Target, a DUF4160 domain-containing protein from unclassified Acidobacteriota: MLERRYTLASGLPPFQQIVRGSLVTRYRRCGKPTCHCVNTEGHGPAHYLVVTLKPGKTEQIFLSEEMLPVVRRYLENYSRWWGALEKVSEVNRRLLRMRVAGLAEEAPASKSGRPT

Starting antibody Fv, with heavy (HC) and light (LC) chains each numbered sequentially: VH: EVQLQESGPSLVKPSQTLSLTCSVTGDFVKYQFWSWIRKFPGNKLEYMGYISYNGNTYYHPSLKSRISITRDTSKNQHYLQLSSVTTEDTATYYCANSQGDYWGEGTLVTVSA VL: DIVLTQSPATLSVTPGDSVSLSCRASQSVYNALHWYQQKSHESPRLLIKYANERASGIPSRFSGSGSGTDFTLSINSVETEDFGMYFCQQHFKQAQTFGGGTKLEIK

In silico complex, binder last:
Amino acid sequence: MLERRYTLASGLPPFQQIVRGSLVTRYRRCGKPTCHCVNTEGHGPAHYLVVTLKPGKTEQIFLSEEMLPVVRRYLENYSRWWGALEKVSEVNRRLLRMRVAGLAEEAPASKSGRPT
Amino acid sequence: EVQLQESGPSLVKPSQTLSLTCSVTGDFVKYQFWSWIRKFPGNKLEYMGYISYNGNTYYHPSLKSRISITRDTSKNQHYLQLSSVTTEDTATYYCANSQGDYWGEGTLVTVSA
Amino acid sequence: DIVLTQSPATLSVTPGDSVSLSCRASQSVYNALHWYQQKSHESPRLLIKYANERASGIPSRFSGSGSGTDFTLSINSVETEDFGMYFCQQHFKQAQTFGGGTKLEIK
């Protein structure tokens, strides 16, 4: 159990490369009678990172094409972080159950005294 | 370790809907991106689409009217449905995480009258 | 769709040879290109992600290079377990695509 937490943590992508949200691609019509978008799919494509901050409130960030692979990687990295946190929490819940039942699991010698 | 396993029928008749299940162990379907990929005879790979951790889907334009990717986070499974199949949909179907480092074993689906 | 053209289609080599496999994109995919190996009756195995980053557990004899439209997978001193199919995949657009593959076979 303790080695699994270490393995999960050591495989994480850098925290500077995580972001939550969805990639959205939109085509827009500008409403101008002379614009080619009147007769086509509209202006575009336009790419955005869309983030729900709270119910009814979202943030949109316009993305150039060269930023798409960067942001896609950040979104996947967020997913990897989230999954790892859930797996560590599951291990820790199993350890807590053993302590409540009168069993204690020996912790590795990596205790530093720092909270978390 | 993360393990993925495809399951479903190996034979489907033309015009029917192909339905496949990907069962995941060692990771949580709820928190990850999951993709479906198929390999045609002749070694041609085709990316079909994904489902994200917030439930949003992407479908390849060549399939978009026929494909559905869904999930059941309580069963830790995700699913592929492909409607109105033809013999051209005969392929080995794989589920994978979208990062590409975990793949299922693949399941051959034959579309034949 | 972004077309990925892999060359050569087949590469016959003796174990110990060093080889390079090419993948060319019809438009820039920046660094969003992955390389996979697929042996007979096996699932694809991620080798290289983002053009030049080895995936976990991949031997150092595999390396990737390139950006934009031209990408190379290099295998230094091919081993007998390396024979099989190699595919590139662009991850730049949501409409992801794979190359047609290069078969690496024993001479």

Every structure and binding outcome here comes from prediction, and none from measurement.

The first variant combines HC Q99W and LC Y30E. HC Q99 lies against target E76 and R80 and hydrogen-bonds to the E76 backbone, while LC Y30 covers target E65, E66 and P69. When these mutations enter the starting design, which serves as the template, predicted binding is greatly weakened. The variant has no reliable placement. Tryptophan may crowd a polar site, and glutamate probably repels the acidic pair.

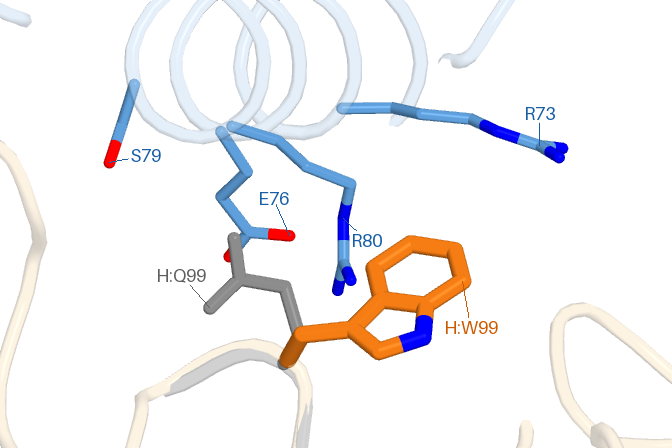
HC Q99W overlaid on the template's pose near target E76 and R80, with the old side chain gray, the new orange and target residues blue. These views use one predicted model apiece and draw its polar contacts as dashes; the discussion ignores those that don't recur across predictions.

Next come HC F28D and LC F92N. HC F28 rests on target E86 and K87; LC F92 sits on target L68 and P69 and bonds through its backbone to R72. Compared with the template, the pair produces much looser predicted binding. Its contacts are uncertain, but small polar groups plausibly cannot replace the nonpolar surface of the rings.

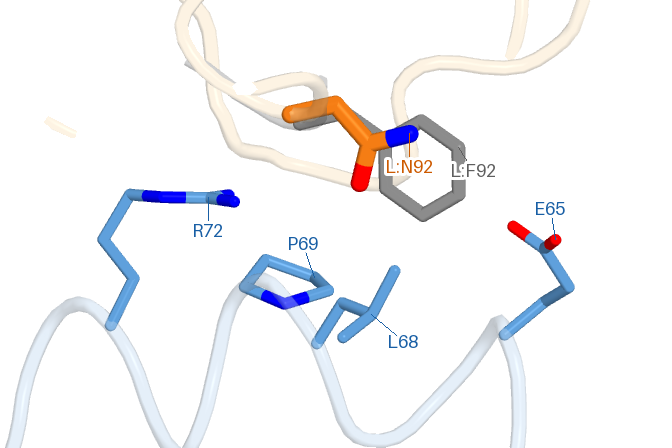
LC F92N beside target E65, L68, P69 and R72.

HC D27E, HC Y31N and LC Y30R go in together. HC D27 forms a salt bridge with target K87, HC Y31 contacts target S79, W82 and E86, and LC Y30 covers the target's E65 patch. Checked in silico, this looks like a large downgrade. No dependable complex emerges. Although arginine should suit an acidic patch, losing both tyrosines may cost more than the charge gains.

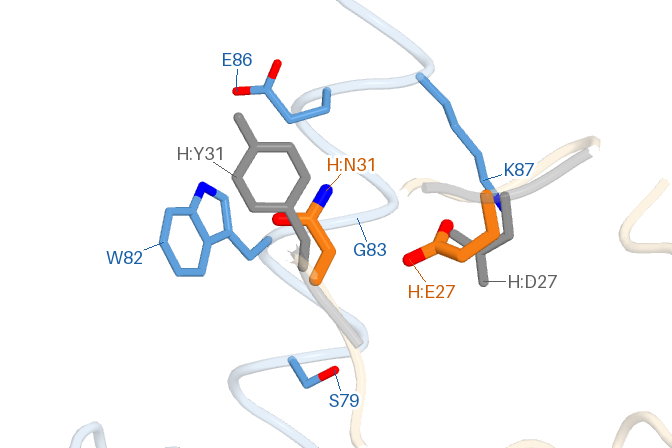
HC Y31N and HC D27E overlaid on the template's pose near target S79, W82, E86 and K87.

HC Y31T is paired with LC K93L. HC Y31 leans on target W82 and E86, its backbone bonded to S79, and LC K93 only grazes target R72. With both introduced, predicted binding improves, and this variant becomes the template. HC T31 keeps the backbone bond and fits against target W82 and G83, while HC K30 gains a salt bridge to target E86. Some contacts go, including the bridge from HC D27 to target K87. The smaller threonine may give its neighbor access to E86, and leucine removes a positive charge near R72; either could be responsible.

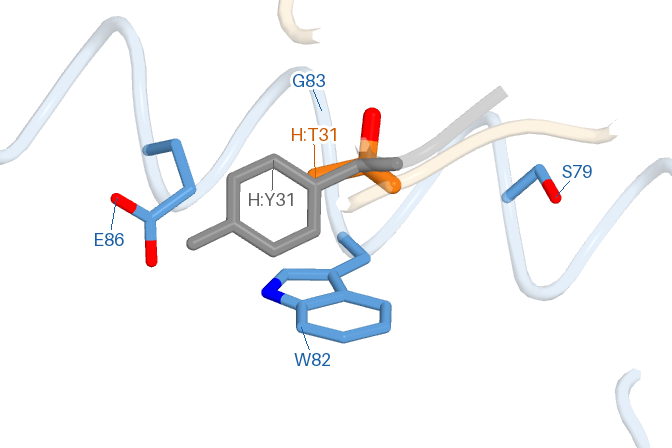
HC Y31T among target S79, W82, G83 and E86.

HC D27Y and HC F28I alter adjacent residues, the first now only skimming target G83 and K87, the second resting on E86 and K87. Relative to the template, they give far looser modelled binding. The Fv cannot be placed with certainty. Branched isoleucine may fit the helix less well than a flat ring, or the added tyrosine may disturb the loop.

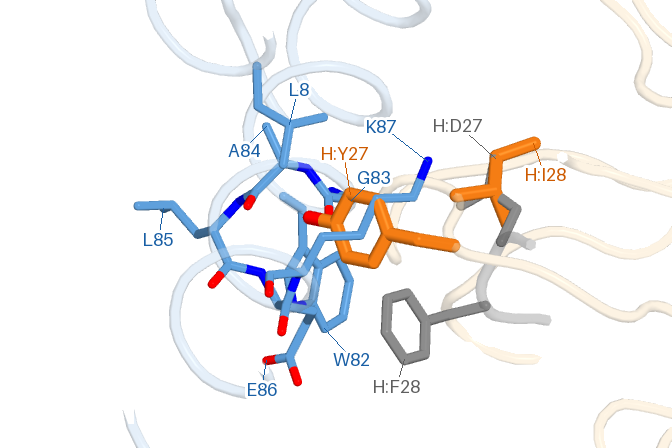
HC F28I and HC D27Y overlaid on the template's pose near target G83, E86 and K87.

The next variant carries HC D27N, HC Y53E and LC Y30M. HC D27 is peripheral, whereas HC Y53 nestles against target R20, Y78 and W82 and hydrogen-bonds to the G21 backbone. LC Y30 contacts target E65 and E66. Computationally, the set looks like a severe downgrade, with no trustworthy binding geometry. Putting a carboxylate in a largely aromatic site is one likely cost.

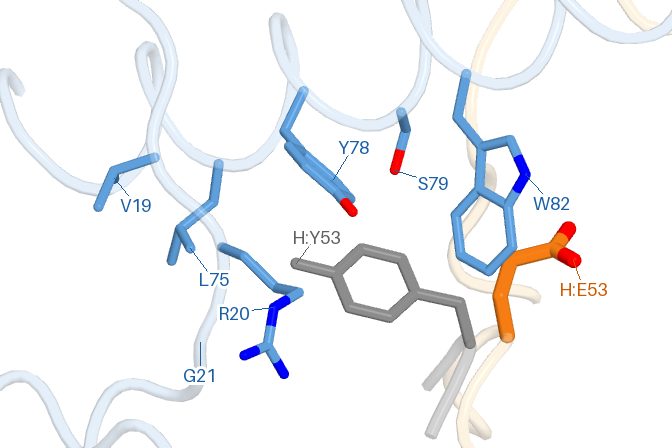
HC Y53E overlaid on the template's pose near target R20, G21, Y78 and W82.

HC K30R and LC Q94N are conservative changes. HC K30 pairs with target E86, and LC Q94 hydrogen-bonds to the backbone of target L23. When they are introduced, computed binding improves, and both are carried forward. HC R30 retains the salt bridge, while LC N94 keeps the L23 bond and adds one to target R72. HC Q32 also regains a bond to the target S79 backbone. The shorter amide may be well spaced to link L23 and R72, though its effect is not isolated.

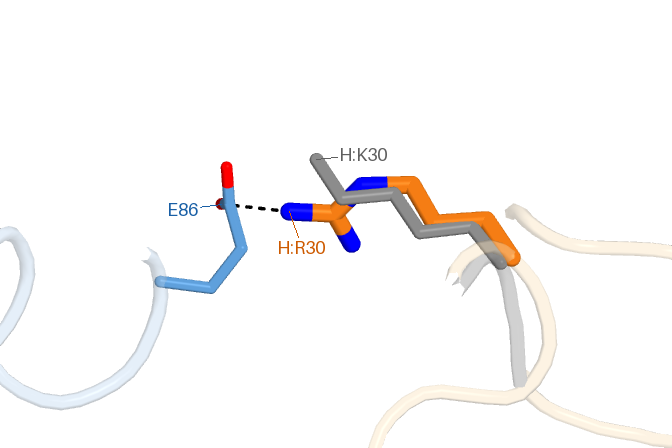
HC K30R beside target E86.

HC N56Q, LC K49Y and LC H91E follow. HC N56 brushes target S22, framework residue LC K49 lies near the similarly charged target R80, and LC H91 holds target R72 through packing and a backbone bond. Against the template, they produce much looser predicted binding. HC Q56 gains a hydrogen bond to S22 and LC E91 a salt bridge to R72, but the new carboxylate also sits near target E76, which loses its packing with LC Y50. Repulsion there may outweigh the gains.

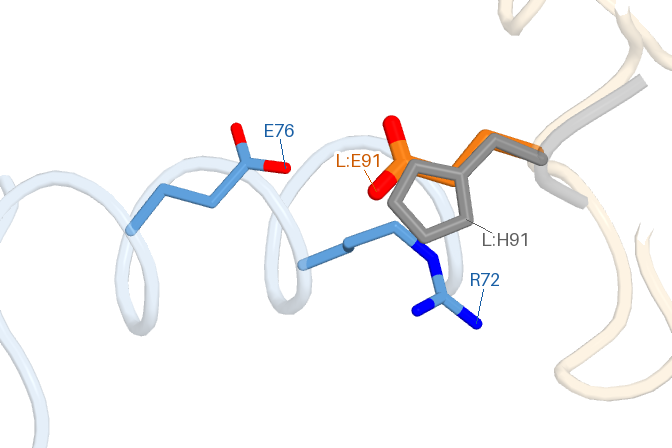
LC H91E with target R72 and E76.

HC R30K, LC H91N and LC F92L come next. HC R30 bridges to target E86, LC H91 and LC F92 both bond to target R72 through their backbones, and the phenyl ring covers target E65, L68 and P69. In silico this looks like a wash, so the template stays. HC K30 keeps the bridge and LC N91 the R72 contacts. LC L92 loses E65 and the R72 bond but still covers L68 and P69, suggesting that nonpolar contact is its main job.

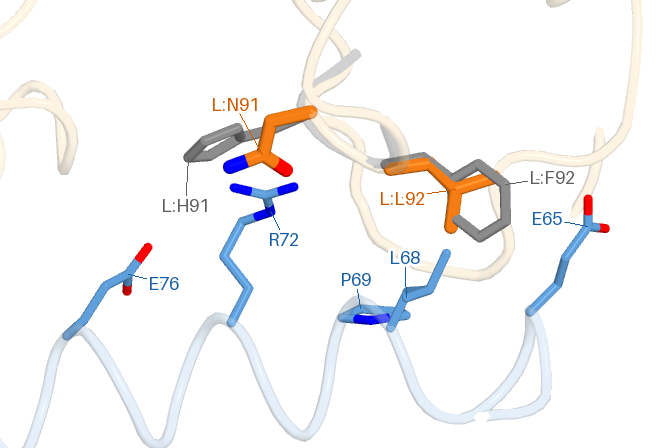
LC F92L and LC H91N near target L68, P69, R72 and E76.

HC Y53T is combined with LC F92Y and LC L93F. HC Y53 occupies the target's R20, Y78 and W82 site, LC F92 covers the L68 patch, and LC L93 lightly contacts target H47, L68 and R72. Once these are introduced, predicted binding weakens. LC Y92 adds a bond to the target E65 backbone and LC F93 settles against H47, but HC T53 reaches only W82. The lost tyrosine contacts probably outweigh the LC gains.

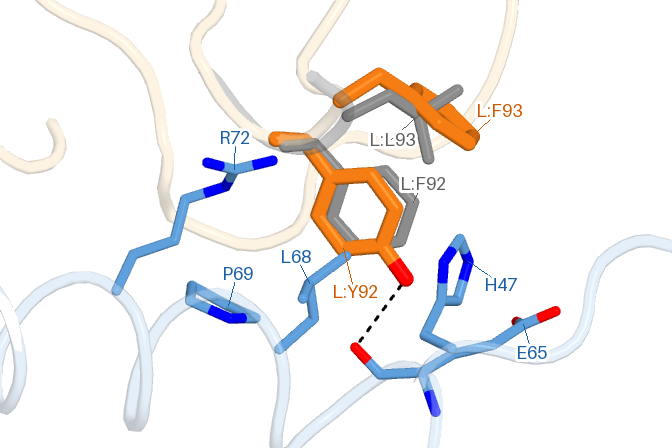
LC F92Y and LC L93F near target H47, E65, L68 and P69.

HC Y53R, LC Y50N and LC L93I change the same HC tyrosine, the peripheral LC leucine, and LC Y50, which lies across target R73 and E76 and hydrogen-bonds to E76. Compared with the template, the variant gives far looser computed binding, and its position on the target is unresolved. Arginine could repel target R20, and asparagine is probably too short to replace the LC tyrosine.

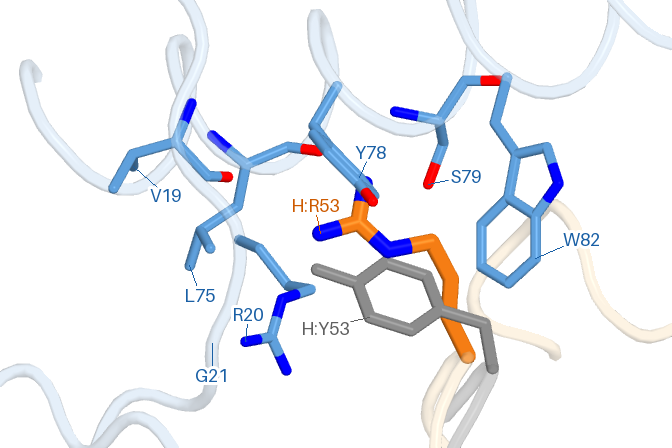
HC Y53R overlaid on the template's pose near target R20, Y78 and W82.

Another variant brings HC T31P, LC Y50F and LC E53D. HC T31 contacts target S79, W82 and G83, LC Y50 bonds to target E76, and LC E53 pairs with target R73. The calculation suggests a large downgrade. LC D53 preserves the salt bridge, but LC F50, lacking a hydroxyl, loses the E76 bond. HC P31 still meets the helix, yet HC G26 lets go of target K87, and HC F28 of both E86 and K87. Proline may reshape the loop, and the missing hydroxyl may also contribute.

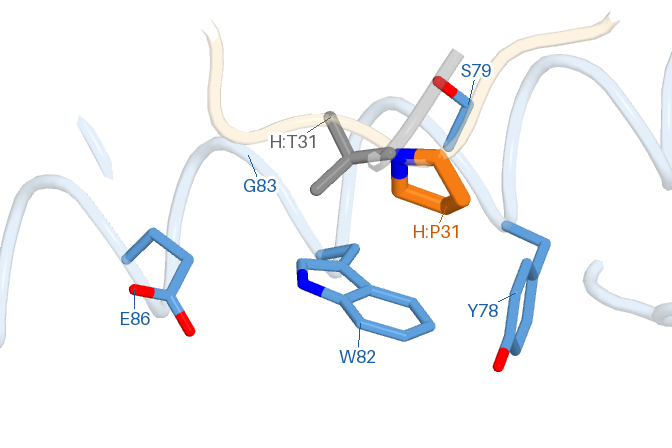
HC T31P among target Y78, S79, W82 and G83.

HC Y53L and LC F92E replace the rings lying on target Y78 and W82 and on target L68 and P69, respectively. With both in the template, modelled binding is sharply weakened. No credible arrangement is found. Leucine cannot supply tyrosine's hydrogen bond to target G21, and glutamate likely suits neither the nonpolar patch nor nearby target E65.

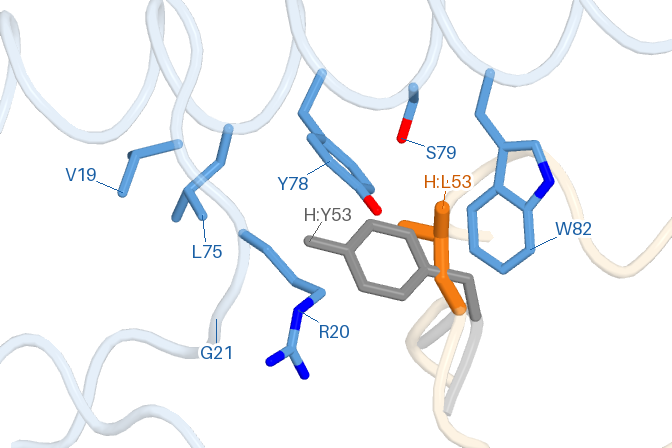
HC Y53L overlaid on the template's pose near target G21, Y78 and W82.

LC Y50L and LC L93M change a residue engaged with target R73 and E76 and another at the fringe, near target H47. They produce much looser predicted binding than the template. The new contacts cannot be read reliably. Since LC 93 contributes little contact, loss of the LC Y50 ring and hydroxyl seems the likelier cause.

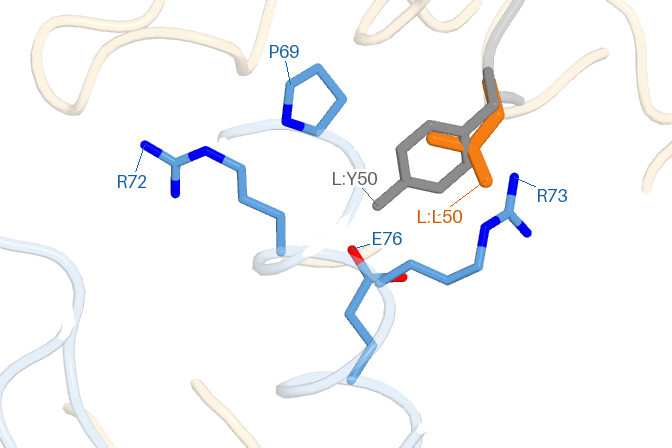
LC Y50L overlaid on the template's pose near target R72, R73 and E76.

HC N56D accompanies LC F92L. HC N56 just reaches target S22, while LC F92 contacts target E65, L68, P69 and R72. Checked computationally, the pair looks neutral and is not kept. HC D56 hydrogen-bonds to S22, and LC L92 retains all but the E65 contact. Leucine again appears to be an adequate cover for this patch.

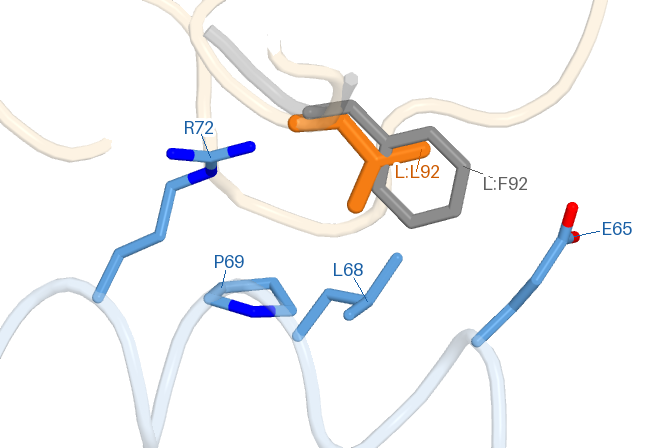
LC F92L beside target E65, L68, P69 and R72.

LC E53D, LC H91N and LC L93V alter, in order, a salt bridge to target R73, a contact with target R72, and a fringe position near target H47. When they are introduced, predicted binding is essentially unchanged, and the template stands. LC D53 and LC N91 preserve their predecessors' contacts and LC V93 stays marginal, although LC F92 loses its backbone bond to R72. These positions seem to accept smaller side chains of similar character.

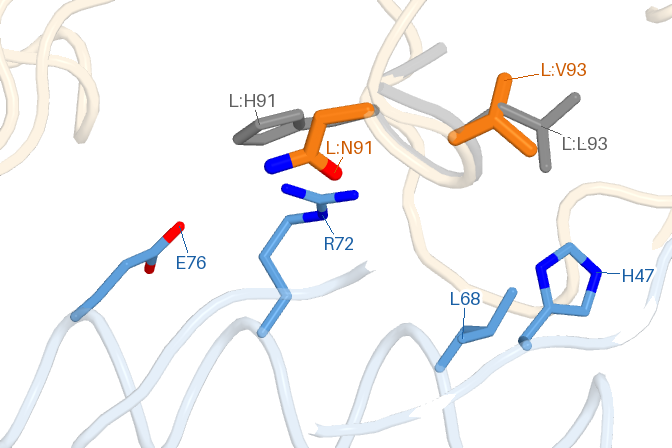
LC H91N and LC L93V near target H47, L68, R72 and E76.

HC Q99K, LC F92D and LC N94Y are tried together. HC Q99 rests on target E76, LC F92 covers the target's L68 patch, and LC N94 links target L23 and R72. Set against the template, they give far looser computed binding, without a well-defined complex. Aspartate on a nonpolar patch, a bulky ring replacing a compact amide, and lysine near target R80 are all plausible liabilities.

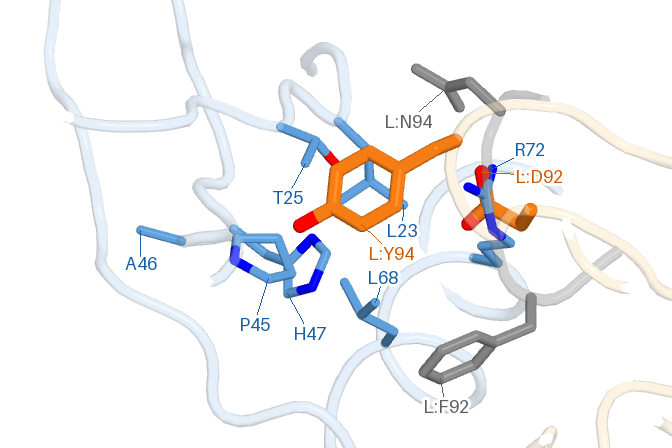
LC F92D and LC N94Y overlaid on the template's pose near target L23, H47, L68 and R72.

HC Q32N, HC S52N and LC H91N each install asparagine. HC Q32 contacts target S79 and bonds to its backbone, HC S52 has no consistent partner, and LC H91 holds target R72. In silico, this looks like an upgrade, and the mutations are kept. HC N32 hydrogen-bonds to the S79 side chain, HC N52 gains a bond to target S22, and LC N91 retains R72. HC Q99 and LC Y50 add bonds to the backbones of target E76 and R73, respectively. Because LC H91N also appears in neutral variants, the HC changes are the likelier source of the gain.

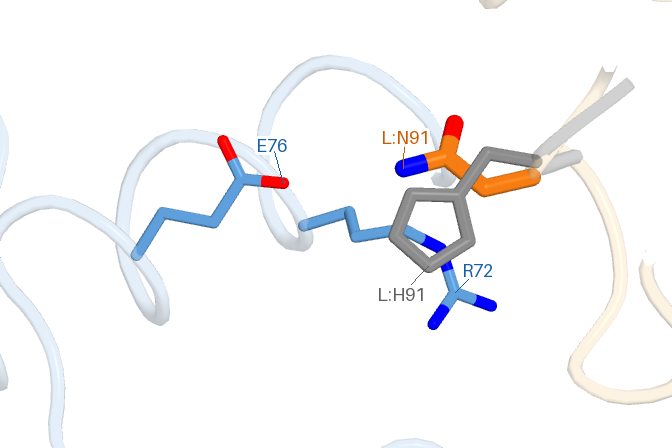
LC H91N with target R72 and E76.

This variant is the best overall, and is predicted to bind far better than the start. It carries HC K30R, Y31T, Q32N and S52N, with LC H91N, K93L and Q94N.

Final sequence: VH: EVQLQESGPSLVKPSQTLSLTCSVTGDFVRTNFWSWIRKFPGNKLEYMGYINYNGNTYYHPSLKSRISITRDTSKNQHYLQLSSVTTEDTATYYCANSQGDYWGEGTLVTVSA VL: DIVLTQSPATLSVTPGDSVSLSCRASQSVYNALHWYQQKSHESPRLLIKYANERASGIPSRFSGSGSGTDFTLSINSVETEDFGMYFCQQNFLNAQTFGGGTKLEIK

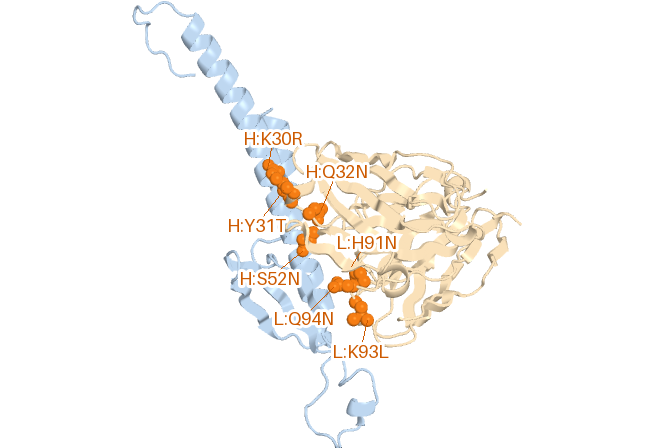
The whole final complex, with the target pale blue, the binder pale orange and side chains that differ from the start as orange spheres.

The predictions favor a binder that lays rings along the target's helical surface from E65 to K87. Tyrosine is preferred at HC 53, against target R20, G21, Y78 and W82, and at LC 50, against target R73 and E76, probably because it both packs and hydrogen-bonds. HC F28 and LC Y30 also look worth keeping. Every variant replacing one of these rings fares worse, though always alongside other mutations. At LC 92, either phenylalanine or leucine can cover target L68 and P69.

Around these, the favored design pairs HC R30 with target E86, HC D101 with target R80, and LC E53 with target R73. Compact polar residues supply hydrogen bonds: HC T31 and HC N32 at target S79, HC N52 at target S22, and LC N91 and LC N94 at target R72. HC Q99 keeps a neutral amide beside target E76 and R80. The predictions disfavor acids at LC 30, LC 91 and LC 92, near the target's glutamates, and raise doubts about proline at HC 31 and bulky rings at HC 99 or LC 94. A new salt bridge may not pay off if it also brings like charges together.